Substitutions in a nanobody against a Rha family transcriptional regulator

The target, a Rha family transcriptional regulator from Enterobacterales or possibly one domain of it, has this sequence: MQSTTKSLLDDQLVDMKFIVNYSGMTDKWFYKLMKLNRFPKGIKLGSNRRWFKSEVEAWFQERVDESPK

The starting nanobody has this sequence: QVQLQQSGGGLVQAGGSLRLSCAASGRTDGPFMMGWFRQAPGKEREFVGGIIWGIGLTTYADSVRGRFTISRDDAKATVYLQMNSLKPEDTAVYYCATDTEGGRLRVLEDYDIWGQGTQVTVSS

Structure prediction before any mutation:
């Protein structure tokens, strides 16, 4: 049963340091992907950039999703 | 640049097991993903299974799910394909692959670095 709509109270903002630690790739690697439109750009908050944790998780899941054959 | 060296393979009877290895070398931030593909004579190369390295997330083609398992050794930058309950239909050249641009595990065209290939032959 799916009963909830995502809200700010149900999601977290993460920074590039979190993404680097989680993935094992570098910040430069992710910034390259953003430039190529292959990684989410997130939200710019002043001089900082943040991503919803759920959009980062979705991006990684898309890497493994079974594509239609 | 990254290079992939494969080892393992060979001839085995149906029901048997083999373990393939794929070692990454060269300068890199580390592999993002590692995939296994196979190509039988006269057929196109097809996805077998793969792993997103840093998070350990794996997926497999339906034809091998439950029989093949991917694992890794971070210290050796090596991925393994354990193949159990082998069938004659598994006979193929097996290739490991990786990419440098955050590709999709199941999409052959997203891989830009390929191992040399290893023959696996399963006799009935």
């Amino acid at each position: 049963m799916q009963s909830t709509t995502k809200s700010l109270l149900d999601d977290q903002l993460v920074d590039m340091k979190f993404i680097v630690n989680y993935s094992g790739m570098t910040d430069k690697w992710f910034y390259k992907l953003m430039k190529l439109n292959r990684f989410p750009k997130g939200i710019k908050l002043g001089s900082n950039r943040r991503w919803f944790k759920s959009e980062v998780e979705a991006w990684f899941q898309e890497r493994v999703d079974e594509s239609p054959k | 640049q990254v290079q992939l060296q494969q080892s393992g393979g060979g001839l085995v009877q149906a029901g048997g097991s083999l373990r393939l290895s794929c070692a990454a070398s060269g300068r890199t931030d580390g592999p993002f993903m590692m995939g296994w593909f196979r190509q039988a004579p006269g057929k196109e190369r097809e996805f077998v299974g793969g792993i997103i390295w840093g998070i350990g997330l794996t997926t497999y083609a339906d034809s091998v799910r439950g029989r093949f398992t991917i694992s890794r050794d971070d210290a050796k930058a090596t991925v393994y394909l354990q193949m159990n309950s082998l069938k004659p239909e598994d006979t193929a050249v097996y290739y490991c692959a990786t990419d440098t641009e955050g590709g999709r595990l199941r999409v052959l065209e997203d891989y830009d670095i390929w191992g040399q290939g290893t023959q696996v032959t399963v006799s009935s």

The site on the target combines helical residues, including Tyr22, Trp29, Trp59, Phe60, Arg63 and Val64, with loop residues such as Met25, Arg38 and Glu66. The nanobody approaches it with all three binding loops, CDR1, CDR2 and CDR3. Residues are numbered sequentially along each chain, not by an antibody scheme. All structures and outcomes here are computed rather than measured, and real binding may differ. Every substitution is in the binder, and each variant is compared with its parent, the best design up to that point.

We begin with G103A, in CDR3, where the binder's glycine only grazes target Arg63. Does this substitution tend to improve or spoil binding?

Prediction: It tends to spoil it. The variant cannot be placed on the target with confidence, so there are no new contacts to inspect. Glycine allows backbone shapes that other residues resist, and the loop may benefit from that freedom, but the contacts do not settle the cause.

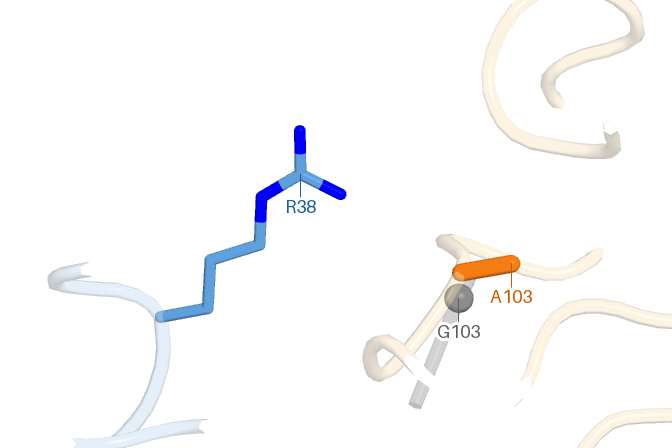
G103A is shown near target Arg38, with the old side chain in gray, the new one in orange and target residues in blue. Only one of the repeated predictions is pictured each time, with dashes for its possible hydrogen bonds; some don't hold up in repeat predictions, and the text doesn't count them.

The binder's Leu105, also in CDR3, lies against target Val64 and forms a backbone-to-backbone hydrogen bond with target Arg63. Say whether L105R raises binding.

Prediction: It doesn't; it lowers it sharply, and no reliable bound arrangement emerges. Arginine probably makes a poor partner for a nonpolar valine, and it would bring positive charge close to the target's Arg63.

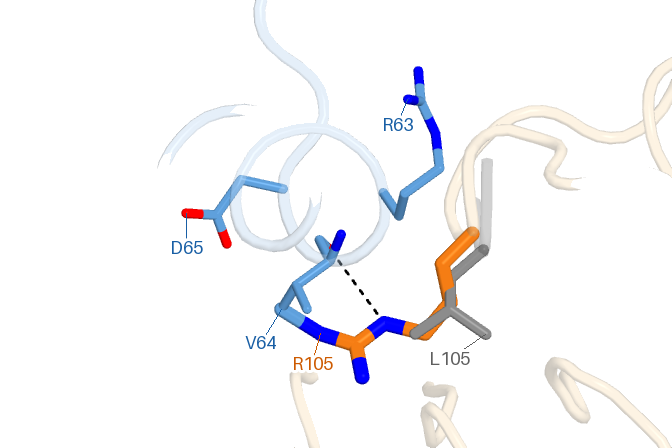
L105R is shown with target Arg63, Val64 and Asp65.

Next door, the binder's Arg106 hydrogen bonds to the backbone of target Val64, and both rests against target Glu66 and forms a salt bridge with it. Would R106K hurt how this binder sticks?

Prediction: No, likely no real effect. Lysine keeps the packing against Glu66 but loses the hydrogen bond and the salt bridge. This suggests that a long, positive side chain is enough here, without arginine's particular polar contacts. The parent is retained.

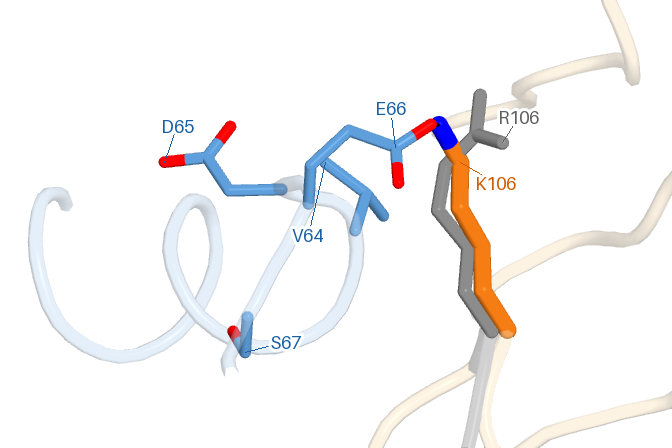
R106K is shown with target Val64, Asp65, Glu66 and Ser67.

In CDR1, the binder's Gly30 just brushes target Met25. Does G30F tend to improve or spoil binding?

Prediction: It seems to do neither. The new ring settles against target Gly24, probably at the rim of the site, where added bulk costs little and earns little. Glycine stays.

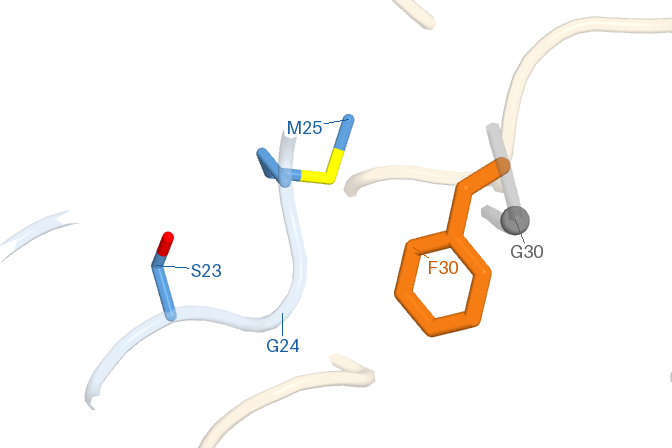
G30F is shown with target Ser23, Gly24 and Met25.

The binder's Gly102, in CDR3, makes light contact with target Trp29, Leu33, Trp59 and Arg63. Say whether G102S raises binding.

Prediction: It doesn't; it lowers it, and the variant's position on the target becomes uncertain. With such bulky neighbors, there may be little room for even a small side chain, and a hydroxyl would find mostly nonpolar company.

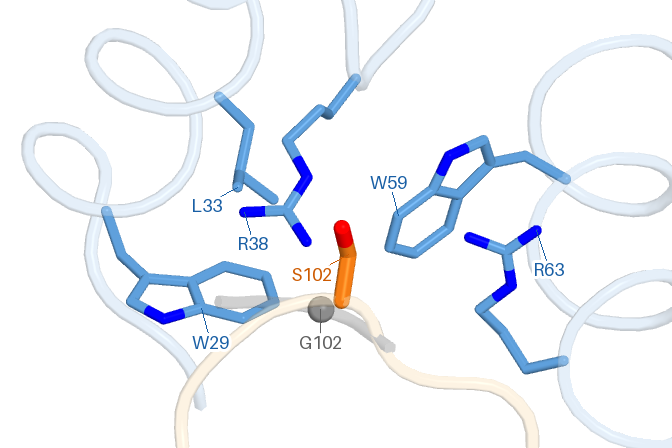
G102S is shown with target Trp29, Leu33, Arg38, Trp59 and Arg63.

Turn to CDR2, where the binder's Ile55 sits against target Tyr22 and Phe60. Would I55F hurt binding?

Prediction: Yes, it is expected to hurt, and no dependable complex is found. Aromatic rings often pair well, but only when space and angle permit. Phenylalanine may simply be too large for this spot.

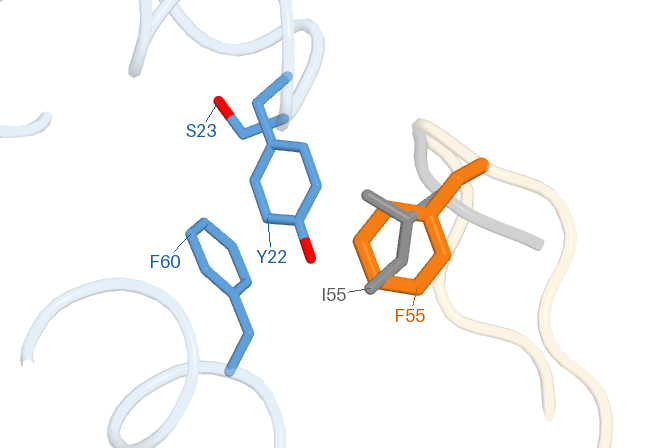
I55F is shown with target Tyr22, Ser23 and Phe60.

Now consider F32Y/E101D/L105F. The binder's Phe32, in CDR1, nestles among target Met25, Trp29, Trp59, Phe60 and Arg63. Its Glu101, in CDR3, forms a salt bridge with target Arg38, and its Leu105 meets target Arg63 and Val64 as before. Does this combination tend to improve or spoil binding?

Prediction: It tends to spoil it badly, leaving no trustworthy placement. A hydroxyl enters a largely nonpolar cluster, an acidic side chain loses reach, and a ring replaces a branched chain. Any of these could contribute, and this variant cannot separate them.

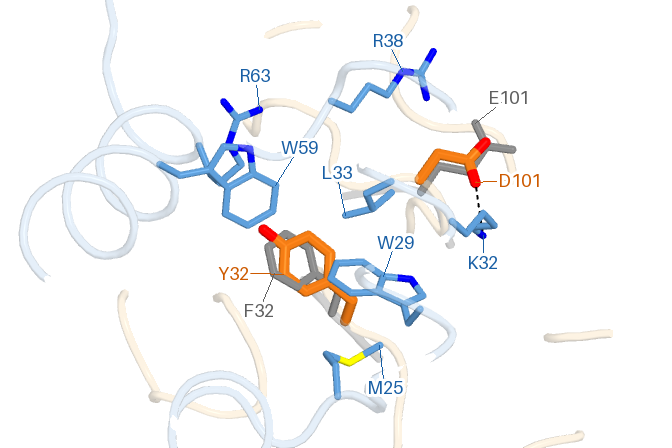
F32Y and E101D are shown with target residues including Met25, Trp29, Arg38, Trp59 and Arg63.

Return to the binder's Gly103 and its faint contact with target Arg63. Say whether G103E raises binding.

Prediction: It doesn't; binding is flat. Glutamate packs against target Trp29, Trp59 and Arg63 and takes over the salt bridge to target Arg38. The binder's Glu101 switches to target Lys32, and its Leu105 gains packing on target Arg63. Meanwhile, binder Thr100 loses its backbone hydrogen bond to target Trp29, and binder Arg106 loses its salt bridge to target Glu66. Gains and losses appear to cancel, and the parent stands. Lack of room is therefore an unlikely explanation for alanine's result; perhaps glutamate repays the loss of glycine with contacts that alanine cannot reach.

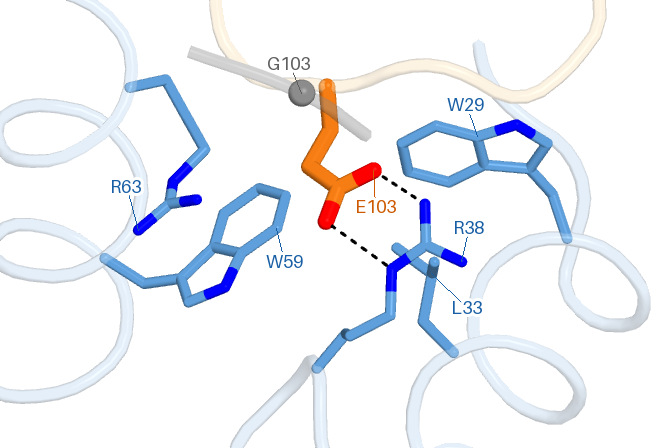
G103E is shown with target Trp29, Leu33, Arg38, Trp59 and Arg63.

Take the binder's Ile55 again, against target Tyr22 and Phe60. Would I55P hurt binding?

Prediction: No, it should help, actually, and this variant becomes the parent. Proline keeps the contact with Tyr22 but gives up Phe60, while the binder's Arg104 comes to rest on target Arg63. Proline is compact and restricts the backbone, so it may hold CDR2 in a suitable shape without the bulk of phenylalanine.

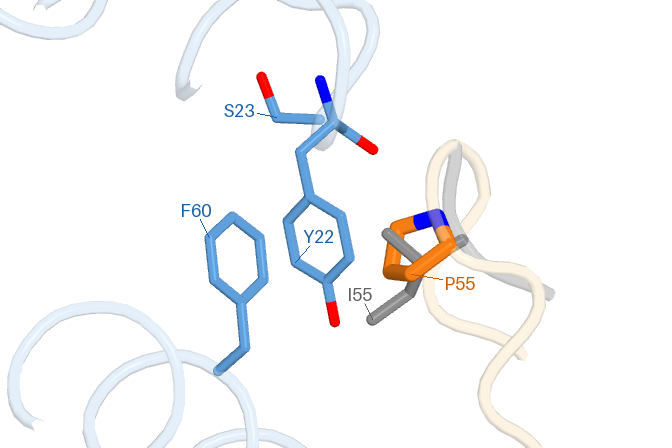
I55P is shown with target Tyr22, Ser23 and Phe60.

Consider T59V/R104E/L105R. The binder's Thr59, in CDR2, touches target Val64, and its Arg104, in CDR3, leans on target Arg63. Its Leu105 still packs against that valine and bonds to that arginine's backbone. Does this set tend to improve or spoil binding?

Prediction: It tends to spoil it severely, with no convincing bound structure. L105R was very damaging alone and could account for this, so we learn little about the other two substitutions.

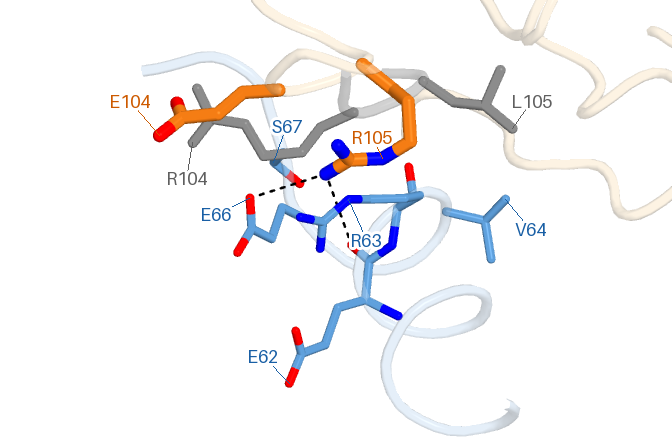
L105R and R104E are shown with target Glu62, Arg63, Val64, Glu66 and Ser67.

In W53R/R104L/L108R, the binder's Trp53 in CDR2 and Leu108 in CDR3 start with no consistent target contact, while its Arg104 lies on target Arg63. Say whether this combination raises binding.

Prediction: It does, and all three substitutions pass into the new parent. The binder's Arg53 skims target Ser23, Gly24 and Met25, its Leu104 packs against target Glu62 and Arg63, and its Arg108 makes no lasting contact. Binder Pro55 and Leu57 both settle onto target Phe60, with Leu57 leaving target Val64. Leucine at 104 may cover the nonpolar stem of the target's arginine without repelling its charge, but no single substitution can be given the credit.

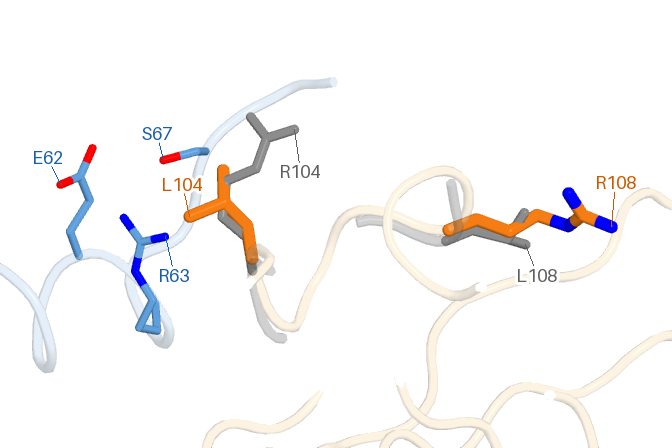
R104L and L108R are shown with target Glu62, Arg63 and Ser67.

Back in CDR1, the binder's Gly30 still just brushes target Met25. Would G30S hurt binding?

Prediction: No, likely no real effect. Serine makes the same slight contact and is not carried forward. A large ring and a small polar group are both tolerated, which suggests that little depends on this side chain.

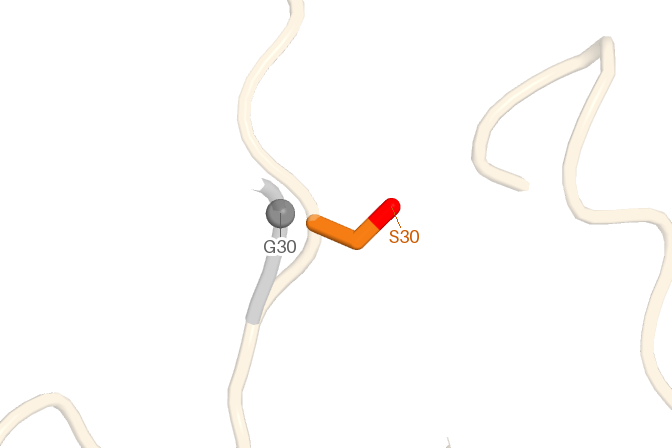
G30S is shown with no target residue close enough to draw.

Its neighbor in the binder, Pro31, also has only a glancing contact with target Met25. Does P31I tend to improve or spoil binding?

Prediction: It tends to improve it, and this variant becomes the parent. Isoleucine touches Met25 just as lightly, and the binder's Glu101 loses its salt bridge to target Arg38, so the contacts do not explain the gain. Removing proline might let CDR1 seat the adjacent Phe32 more comfortably.

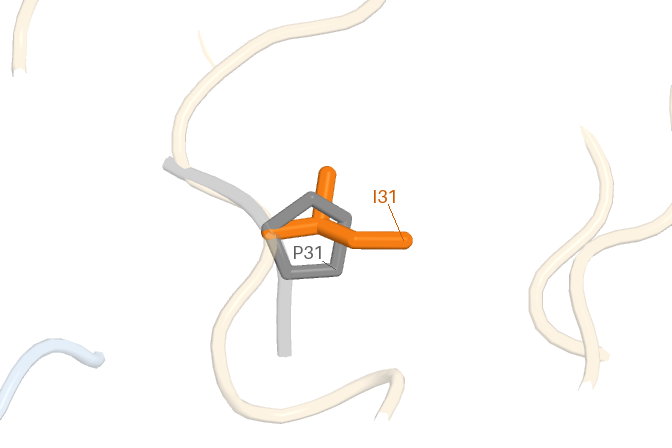
P31I is shown with no target residue near enough to appear.

In this parent, the binder's Arg106 simply packs against target Glu66. Say whether R106G raises binding.

Prediction: It doesn't; it lowers it greatly. Glycine holds no steady contact with the target. Elsewhere, binder Arg53 packs on target Met25, binder Gly54 makes a backbone hydrogen bond with target Ser23, and binder Leu57 regains target Val64. The binder's Asp62 also moves away from the like charge of target Glu66, yet these shifts do not compensate. Since lysine is tolerated, the loss probably reflects the missing length or positive charge, or a looser loop.

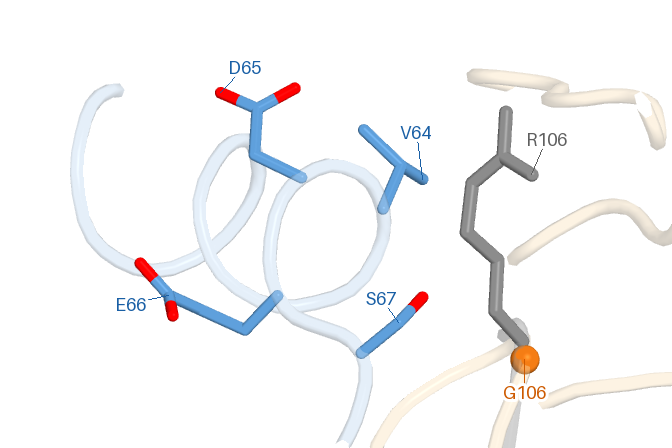
R106G is shown with target Val64, Asp65, Glu66 and Ser67.

Now take F32Y alone. The binder's Phe32 remains among target Met25, Trp29, Trp59, Phe60 and Arg63. Would the added hydroxyl hurt binding?

Prediction: Yes, it is expected to hurt a great deal. Tyrosine loses Phe60 while keeping the other contacts, and the binder's Val107 loses its packing on target Pro68. The largely nonpolar pocket probably cannot accommodate the hydroxyl without displacing the ring. This substitution may also have contributed to the result for F32Y/E101D/L105F.

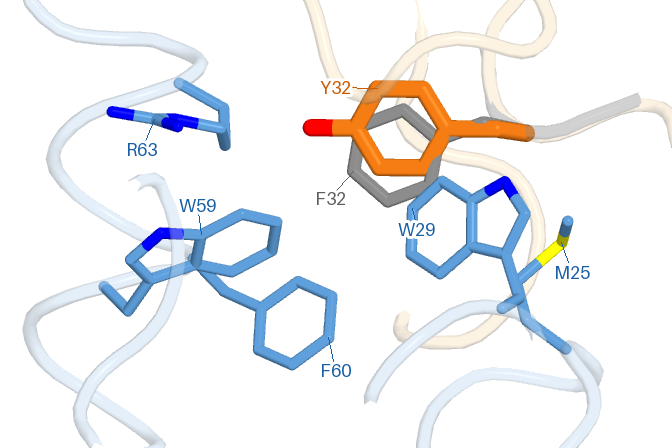
F32Y is shown with target Met25, Trp29, Trp59, Phe60 and Arg63.

Consider P55H/L57I/G103D. The binder's Pro55 rests on target Tyr22 and Phe60, its Leu57 shares that phenylalanine, and its Gly103 grazes target Arg38 and Arg63. Does this combination tend to improve or spoil binding?

Prediction: It tends to spoil it heavily, and the complex cannot be modelled with confidence. Histidine may be too bulky at 55, as phenylalanine seemed to be. However, isoleucine changes the branching at 57 and aspartate is shorter than the glutamate tolerated at 103, so the cause remains open.

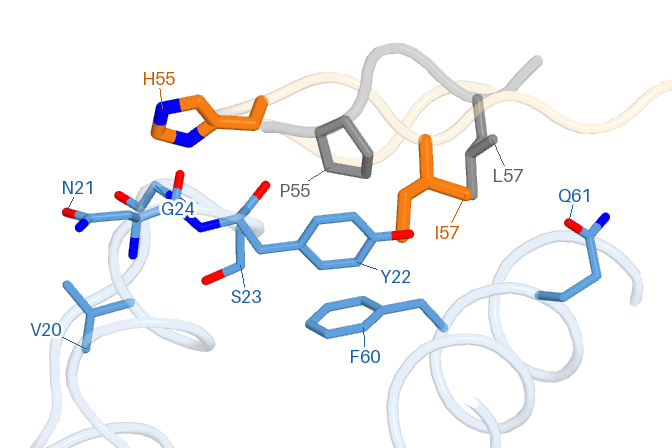
P55H and L57I are shown with target residues including Tyr22, Ser23 and Phe60.

The best design overall carries P31I/W53R/I55P/R104L/L108R. It is predicted to bind far better than the starting nanobody, although its modelled interface is only moderately confident.

Its sequence is: QVQLQQSGGGLVQAGGSLRLSCAASGRTDGIFMMGWFRQAPGKEREFVGGIIRGPGLTTYADSVRGRFTISRDDAKATVYLQMNSLKPEDTAVYYCATDTEGGLLRVREDYDIWGQGTQVTVSS

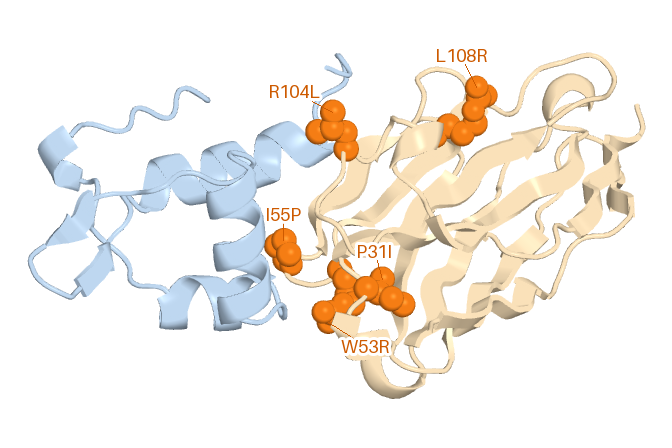
The final complex is shown with the target in pale blue, the binder in pale orange and the side chains that differ from the start as orange spheres.

What, then, does this target want from a binder? The predictions favor a nonpolar core, with binder Phe32 among target Met25, Trp29, Trp59, Phe60 and Arg63. In CDR2, they favor compact proline at 55 against target Tyr22 and Phe60. Binder Ile52, Leu57 and Thr59 complete the cover over target Phe60 and Val64, though none is tested alone.

In CDR3, the predictions favor glycine at 102, glycine or glutamate at 103, leucine at 105 against target Val64, and a long, positive side chain at 106 beside target Glu66. In the final model, binder Thr100 has a backbone hydrogen bond to target Trp29, and binder Glu101 forms a salt bridge with target Lys32. Binder Leu104 packs on target Arg63 and Pro68, and binder Arg53 bonds to the backbone of target Gly24, but these two and Arg108 are supported only as a group. In CDR1, isoleucine is favored over proline at 31, while position 30 appears permissive.

The predictions argue against giving the binder tyrosine at 32, a bulky aromatic ring at 55, serine at 102, alanine at 103, arginine at 105 or glycine at 106. Overall, they favor well-fitted nonpolar packing over simply adding contacts.